Engineer: The target is cell division protein ZapC from Ferrimonas: MLLAPDQSWYWFYDEGNQRLALALGPELIFMSAFQGKQINPDCRYQQPFTSQHAKFYSDCVDSLAQQLECSDGVRIQTALNMVIARFFSIPMMPKSWYFDTSDTIVYARAGKTVSLQTQVERSQFAVIDSNEQSSLLMLLDQHCALTEHKSLQQFGLIKVMNDRIMPARQNRTMQIAAA

The starting minibinder is: HKFSIKELILIFLQFMLEDVRQALKDKGLSKKSKKSLEKEEKQLEKLIKKAPTDPEALREAAKYAQKYFGFEFKENQ

This is the structural model for those sequences.
């Protein structure tokens, strides 16, 4: 694994960029997609990168490699954001009304790629966490139109009841944002 | 094996080129998006060639890694 966790890794909140960040040593920092309002207030203080974070990160990298056509750079970026979503995101209520019910039963589990259908488009998500009723999902596409006036940006979180979850799209390509 | 900062920047640059080339295979791309990606592909090819030996090109490559993946490379004294 190109960026393997070690004991020197830790989370900190970058006040300049107003985003949760990960220090991967003295010379390398990952800036996540998560701002303070999306995450547990404790993240304003330095947090350890735990063995539980490392296991989930590694499992996500492996799962994304099997399900998506993308570089290791995209997989690492995505997996690190998935760790934040799993361990540091604030509780969310389901917002299933944006999405069509599914004709197919999908047994969602953490790390699985799935899709949701709005009135506009079918968008691809990673499962962060799931129980019998609902799943927390992170957007993999650059953008998902929820309505004509509301959207999710890449790595944005949404919770839905499980009867909205559809199989992953056939086009498995994941793109980074164009400049 | 531990990679130097220079090696990591070059590795991420190759990842970016790989991703741009994969995106260009999408037949549903708008003409505007395709043109933008083709421009990006050419810029990345240029940087990959120059960055091993040109410090300015290496600094520019590091900006791409930050922009596309969120990785910032800091000098530590």
């Amino acid at each position: 694994m190109l960026l393997a966790p070690d004991q020197s890794w830790y989370w900190f909140y970058d006040e300049g960029n107003q985003r949760l960040a990960l220090a991967l040593g003295p010379e390398l920092i990952f800036m996540s997609a998560f701002q303070g309002k999306q995450i547990n207030p404790d993240c304003r203080y330095q947090q350890p990168f735990t063995s539980q974070h490392a296991k989930f990160y590694s499992d996500c990298v492996d799962s994304l490699a099997q399900q998506l056509e993308c570089s290791d750079g995209v997989r690492i970026q995505t997996a690190l954001n998935m760790v934040i979503a799993r361990f540091f995101s604030i509780p969310m209520m389901p917002k299933s009304w944006y999405f069509d019910t599914s004709d197919t039963i999908v047994y969602a589990r953490a790390g699985k790629t799935v899709s949701l259908q709005t009135q506009v488009e079918r968008s691809q998500f990673a499962v962060i966490d799931s129980n019998e009723q609902s799943s927390l999902l992170m957007l993999l596409d650059q953008h998902c139109a929820l309505t004509e006036h509301k959207s999710l940006q890449q790595f944005g979180l949404i919770k839905v009841m499980n009867d909205r979850i559809m199989p992953a799209r056939q086009n498995r390509t994941m793109q980074i944002a164009a400049a | 094996h531990k990679f130097s900062i220079k090696e990591l920047i070059l590795i991420f640059l190759q990842f970016m080129l790989e991703d741009v080339r994969q995106a260009l295979k999408d037949k549903g791309l708008s003409k505007k998006s395709k043109k933008s990606l083709e421009k990006e592909e050419k810029q990345l090819e240029k940087l990959i060639k120059k960055a091993p030996t040109d410090p300015e090109a290496l600094r520019e490559a590091a900006k791409y890694a930050q922009k596309y993946f969120g990785f910032e490379f800091k000098e530590n004294q």

All structures and binding effects here, however plausible, are computed rather than measured.

Does the binder's D19->A mutant retain less affinity than the starting design, our template?

Analyst: Yes, far less is predicted. In the binder's first helix, D19 hydrogen-bonds to target S71, including its backbone. Alanine cannot make those bonds, and the mutant has no reliable pose, suggesting a lost polar anchor.

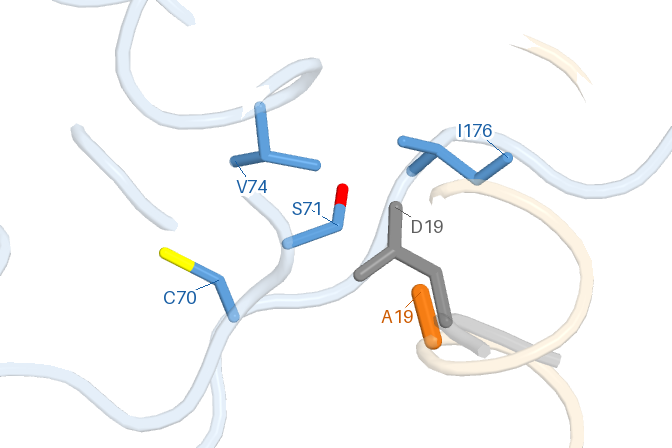
D19->A overlaid near target S71, with the old side chain gray, the new orange and target residues blue. The close-ups each come from a single predicted structure, whose polar contacts are dashed; the discussion ignores those that don't recur across predictions.

Engineer: Following I11->N, F15->D and A23->Q, how does binding compare?

Analyst: It is predicted to be much worse, with no dependable pose. In the first helix, I11 and F15 touch target L2, F15 also covers target S71 through G73, and A23 has no steady partner. Losing hydrophobic packing probably hurts, but the three effects are inseparable.

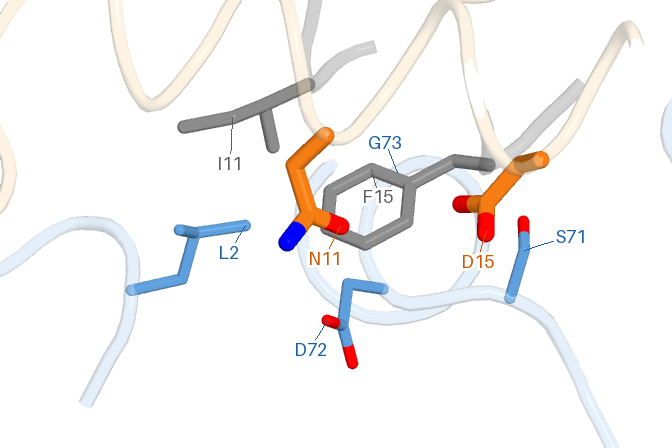
F15->D and I11->N beside target L2, S71, D72 and G73.

Engineer: Where does F15->Y land relative to the template?

Analyst: Far below it in predicted binding, without a settled pose. Tyrosine only adds a hydroxyl, so the ring's site against target L2 and S71 through G73 may have little tolerance for polarity or extra length.

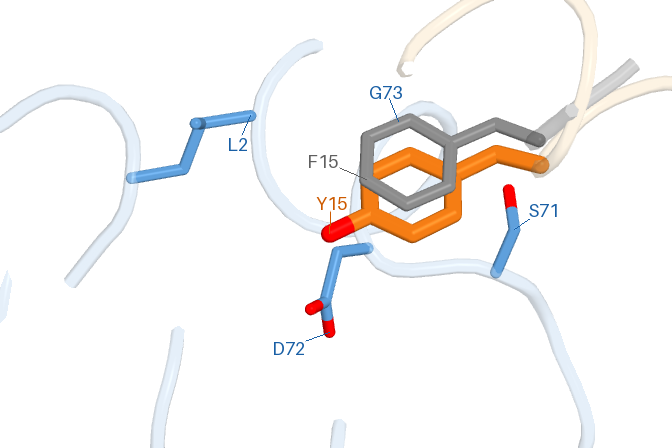
F15->Y overlaid near target L2, S71, D72 and G73.

Engineer: I'm considering ordering I11->H with Q22->E and E72->T. Does it bind better or worse?

Analyst: Worse; predicted binding drops sharply and the pose is uncertain. I11 normally touches target L2, Q22 hydrogen-bonds to target E69 and T173, and the binder's strand residue E72 pairs backbones with target I29. The new glutamate might repel target E69, though no substitution is isolated.

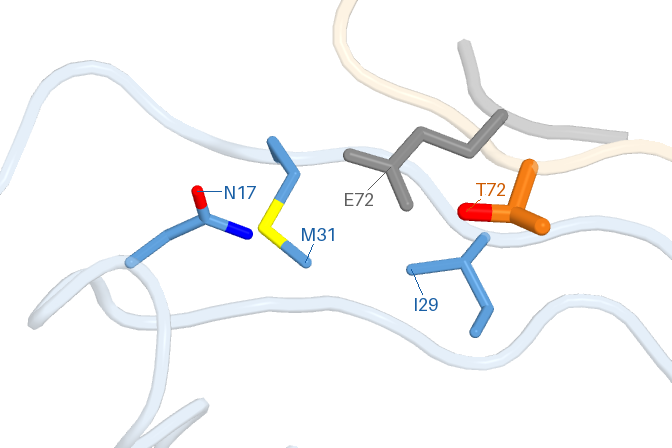
E72->T overlaid near target N17, I29 and M31.

Engineer: With E72->L, would the binder hold on more firmly?

Analyst: No, about as firmly, by prediction. Leucine keeps the backbone bond to target I29 and adds packing there. Other contacts come and go, including the loss of binder Y68's bond to target Q77. The template stays.

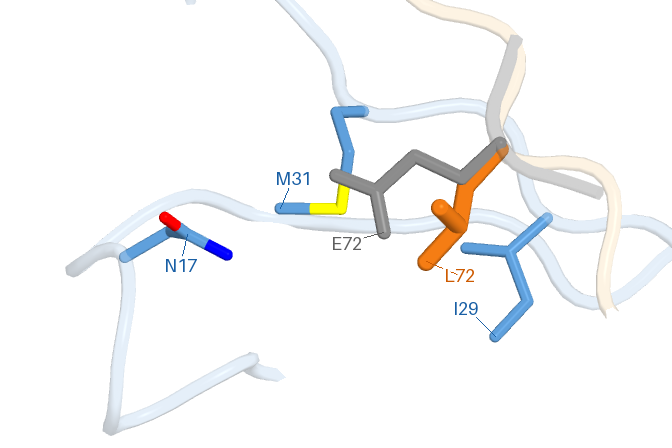
E72->L beside target N17, I29 and M31.

Engineer: Describe how F71->W binds.

Analyst: Far more weakly in the model, with no trustworthy pose. From the binder's strand, F71 nestles among target L3, L24, L28, F30, I76 and L80. Tryptophan is probably too bulky for that hydrophobic pocket.

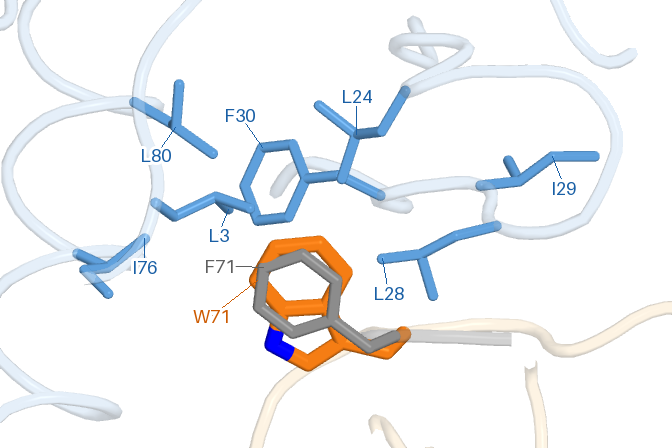
F71->W among target L3, L24, L28, F30, I76 and L80.

Engineer: Does F71->I retain less affinity?

Analyst: No, it is predicted to hold more, and becomes the template. Of the pocket contacts, isoleucine keeps only target F30, while binder L8 gains target L28 and binder F12 gains target L2. A smaller, strand-favoring residue may let the helix settle closer.

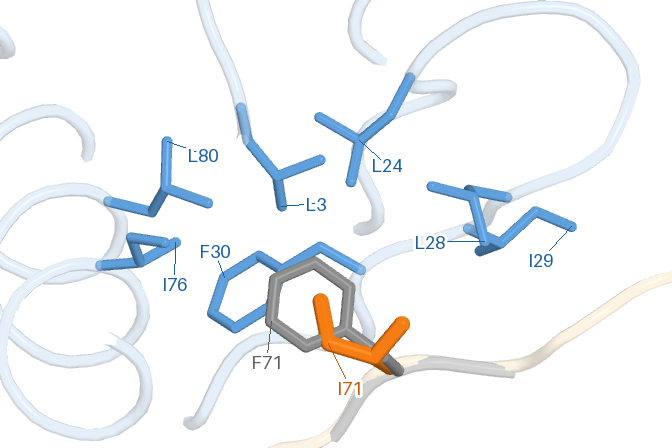
F71->I among target L3, L24, L28, F30, I76 and L80.

Engineer: Following S33->L, how does binding compare?

Analyst: It is computed to be much worse, and no clear pose emerges. S33, in the binder's second helix, has no steady target partner, so contacts don't explain this.

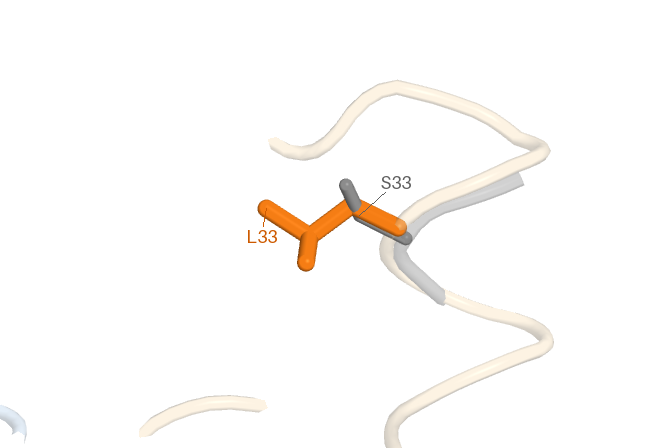
S33->L overlaid, with no target residue near enough to draw.

Engineer: Where does I11->K with A23->R and E72->T land?

Analyst: Far below the template, as modelled. K11 loses target L2, R23 trades alanine's contact with target Q175 for target C70 and S71, and T72 keeps the backbone pairing. The binder shifts, pulling its F3 off target L2 and its F12 off target G73.

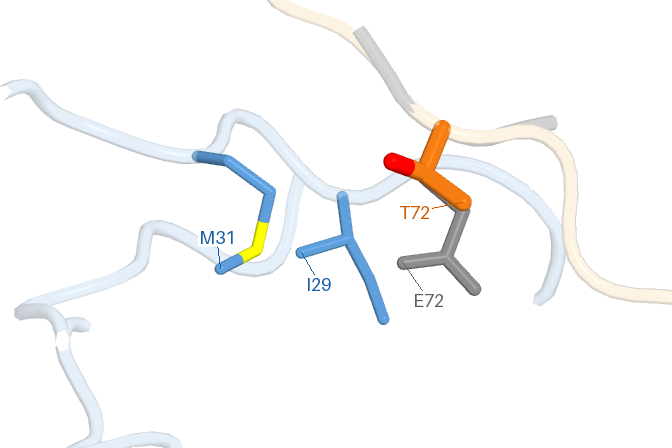
E72->T beside target I29 and M31.

Engineer: If I order F15->E, should I expect better or worse binding?

Analyst: Worse; predicted binding falls steeply, leaving no reliable pose. An acid replaces the ring lying against target L2 and D72, probably sacrificing packing and bringing like charges together.

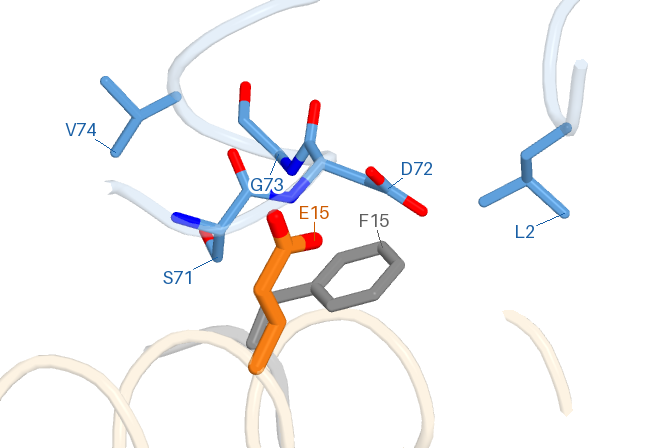
F15->E overlaid near target L2, S71, D72, G73 and V74.

Engineer: Would L10->I, F15->E and E72->T together give a firmer hold?

Analyst: No, a far looser one is predicted, with the pose unresolved. L10, in the first helix, has no steady target contact, and E72 binds through its backbone. Losing the F15 ring could suffice, as it does alone.

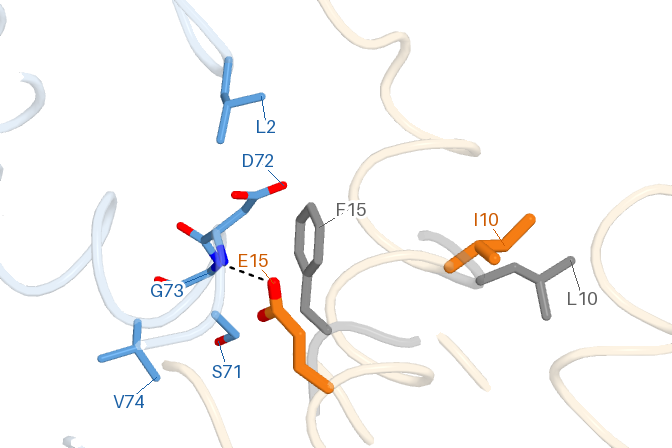
F15->E and L10->I near target L2, S71, D72 and G73.

Engineer: Describe how A23->R alone binds.

Analyst: Much more weakly, the prediction says. Alanine touches target Q175, whereas arginine reaches target S71 and the binder shifts. Binder F3, F12 and F15 lose target L2, G73 and S71 respectively. The long side chain seems to displace the helix, which could also explain the earlier mutant containing it.

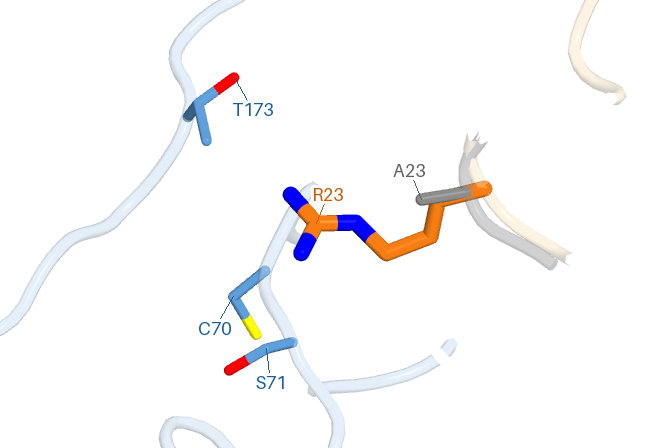
A23->R near target C70, S71 and T173, with the old binder overlaid on the new pose.

Engineer: Does V20->A with A23->R and N76->L retain less affinity?

Analyst: Yes, far less is expected. Neither binder position 20, in the first helix, nor 76, in the tail, steadily touches the target before or after. R23 meets target C70 and S71, and the shift recurs despite a new salt bridge between binder K2 and target E27.

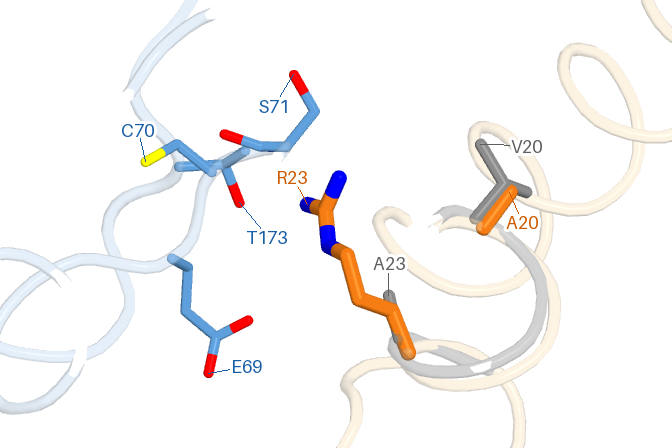
A23->R and V20->A near target E69, C70, S71 and T173, with the old binder overlaid on the new pose.

Engineer: Following I5->T, Q22->N and Y68->R, how does binding compare?

Analyst: It is predicted to be better, and this becomes the template. In the first helix, T5 only grazes target E27, and N22 gives up glutamine's hydrogen bond to target E69. In the third helix, R68 keeps the backbone bond to target Q77 but releases target I176, which binder A23 and L37 now contact. That repacking may help, but no single substitution can be credited.

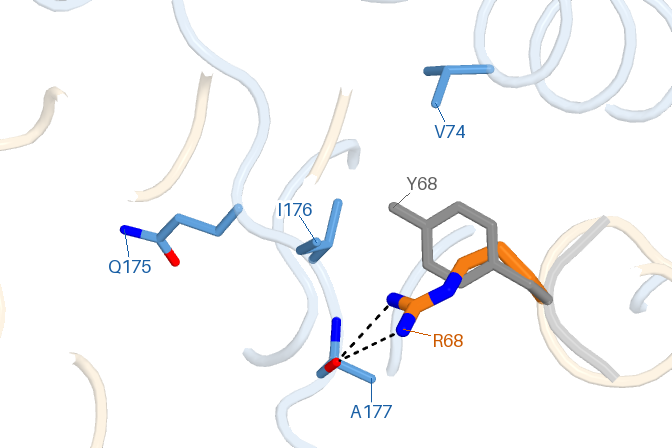
Y68->R near target V74, Q175, I176 and A177.

Engineer: Where does E72->F land?

Analyst: On par in predicted binding, so the template stands. The backbone bond to target I29 persists, and the ring adds contact with target M31 to no evident benefit.

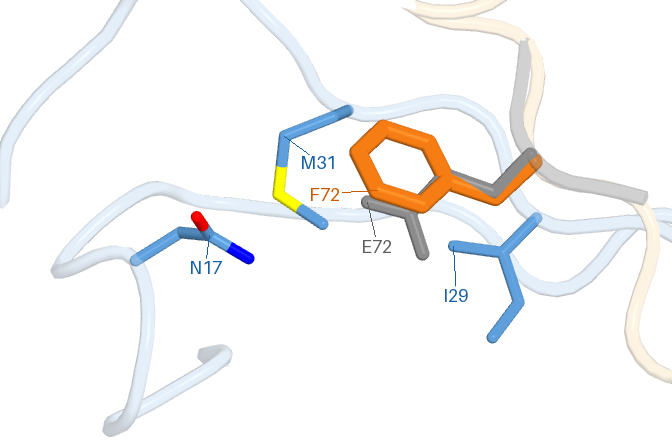
E72->F beside target N17, I29 and M31.

Engineer: I'm weighing an order of S4->T with I11->K and F15->E. Better or worse?

Analyst: Worse; modelled binding drops greatly. Binder loop position 4 stays clear of the target, and K11 still touches target L2. E15 loses target L2 and G73 and, although it hydrogen-bonds to target D72's backbone, sits near that residue's negative charge. This fits the cost of F15->E alone.

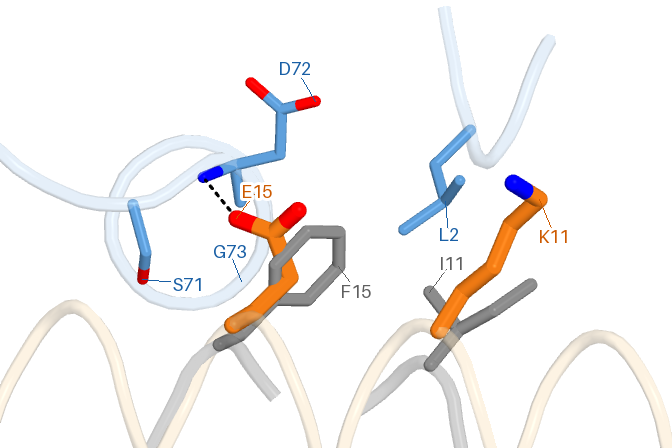
F15->E and I11->K beside target L2, S71, D72 and G73.

Engineer: Would E72->T, F73->L and N76->L tighten the grip?

Analyst: No, it is predicted to loosen. T72 keeps its backbone bond and packs against target I29, but neighboring L73 only brushes target L28, where phenylalanine rested. L76 loses a faint contact with target E27, and binder A23 and L37 leave target I176, despite some gains elsewhere.

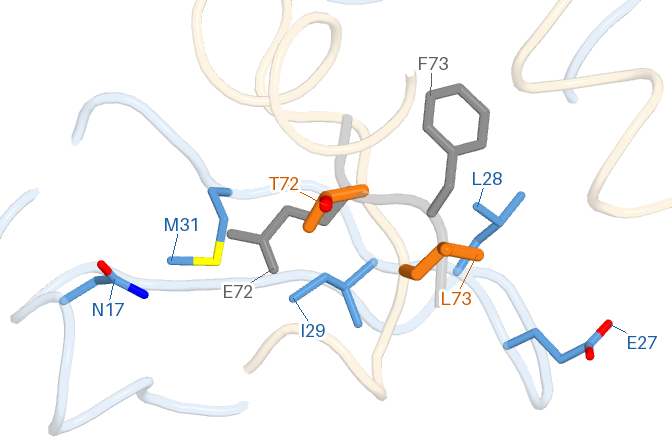
E72->T and F73->L beside target E27, L28, I29 and M31.

Engineer: Describe how E72->T alone binds.

Analyst: About as the template does, by prediction, with the backbone bond to target I29 intact. The preceding loss therefore probably involves F73->L or N76->L. The template is unchanged.

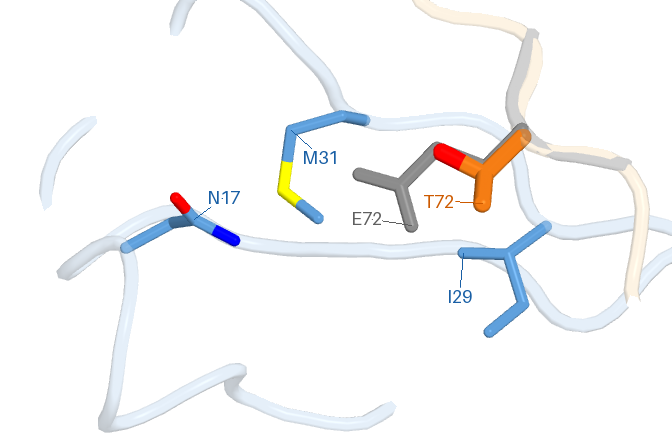
E72->T beside target N17, I29 and M31.

Engineer: Which design is best overall?

Analyst: The one carrying I5->T, Q22->N, Y68->R and F71->I, predicted to bind better than the start, with a confidently modelled interface: HKFSTKELILIFLQFMLEDVRNALKDKGLSKKSKKSLEKEEKQLEKLIKKAPTDPEALREAAKYAQKRFGIEFKENQ

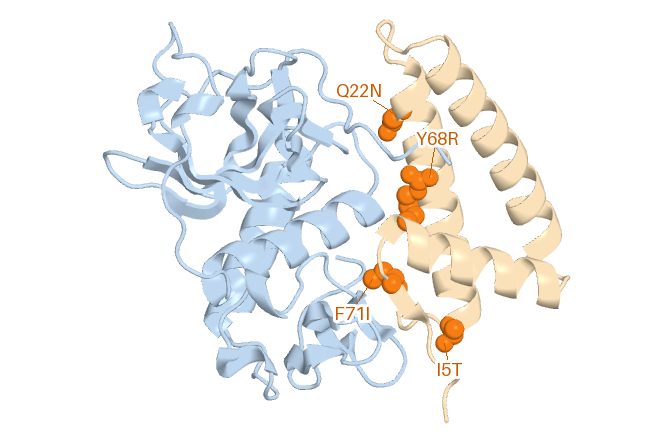
The final complex, with the target pale blue, the binder pale orange and changed side chains as orange spheres.

Engineer: What does this target want from a binder?

Analyst: The predictions favor a helix and a strand working together. On the helix, binder F3 just before it, I11, F12 and F15 cover target L2, with F12 and F15 also on target G73. They favor phenylalanine at 15 over tyrosine or an acid, aspartate at 19 to bond with target S71, and small alanine at 23, beside target I176.

Along the strand, binder G70, E72 and K74 pair backbones with target M31, I29 and E27. Position 72 accepts glutamate, leucine, phenylalanine or threonine. At 71, compact hydrophobic isoleucine against target F30 is favored over phenylalanine despite touching less, and F73 on target L28 seems worth keeping. The predictions argue against tryptophan at 71, arginine at 23, alanine at 19 and, for reasons the contacts leave open, leucine at 33.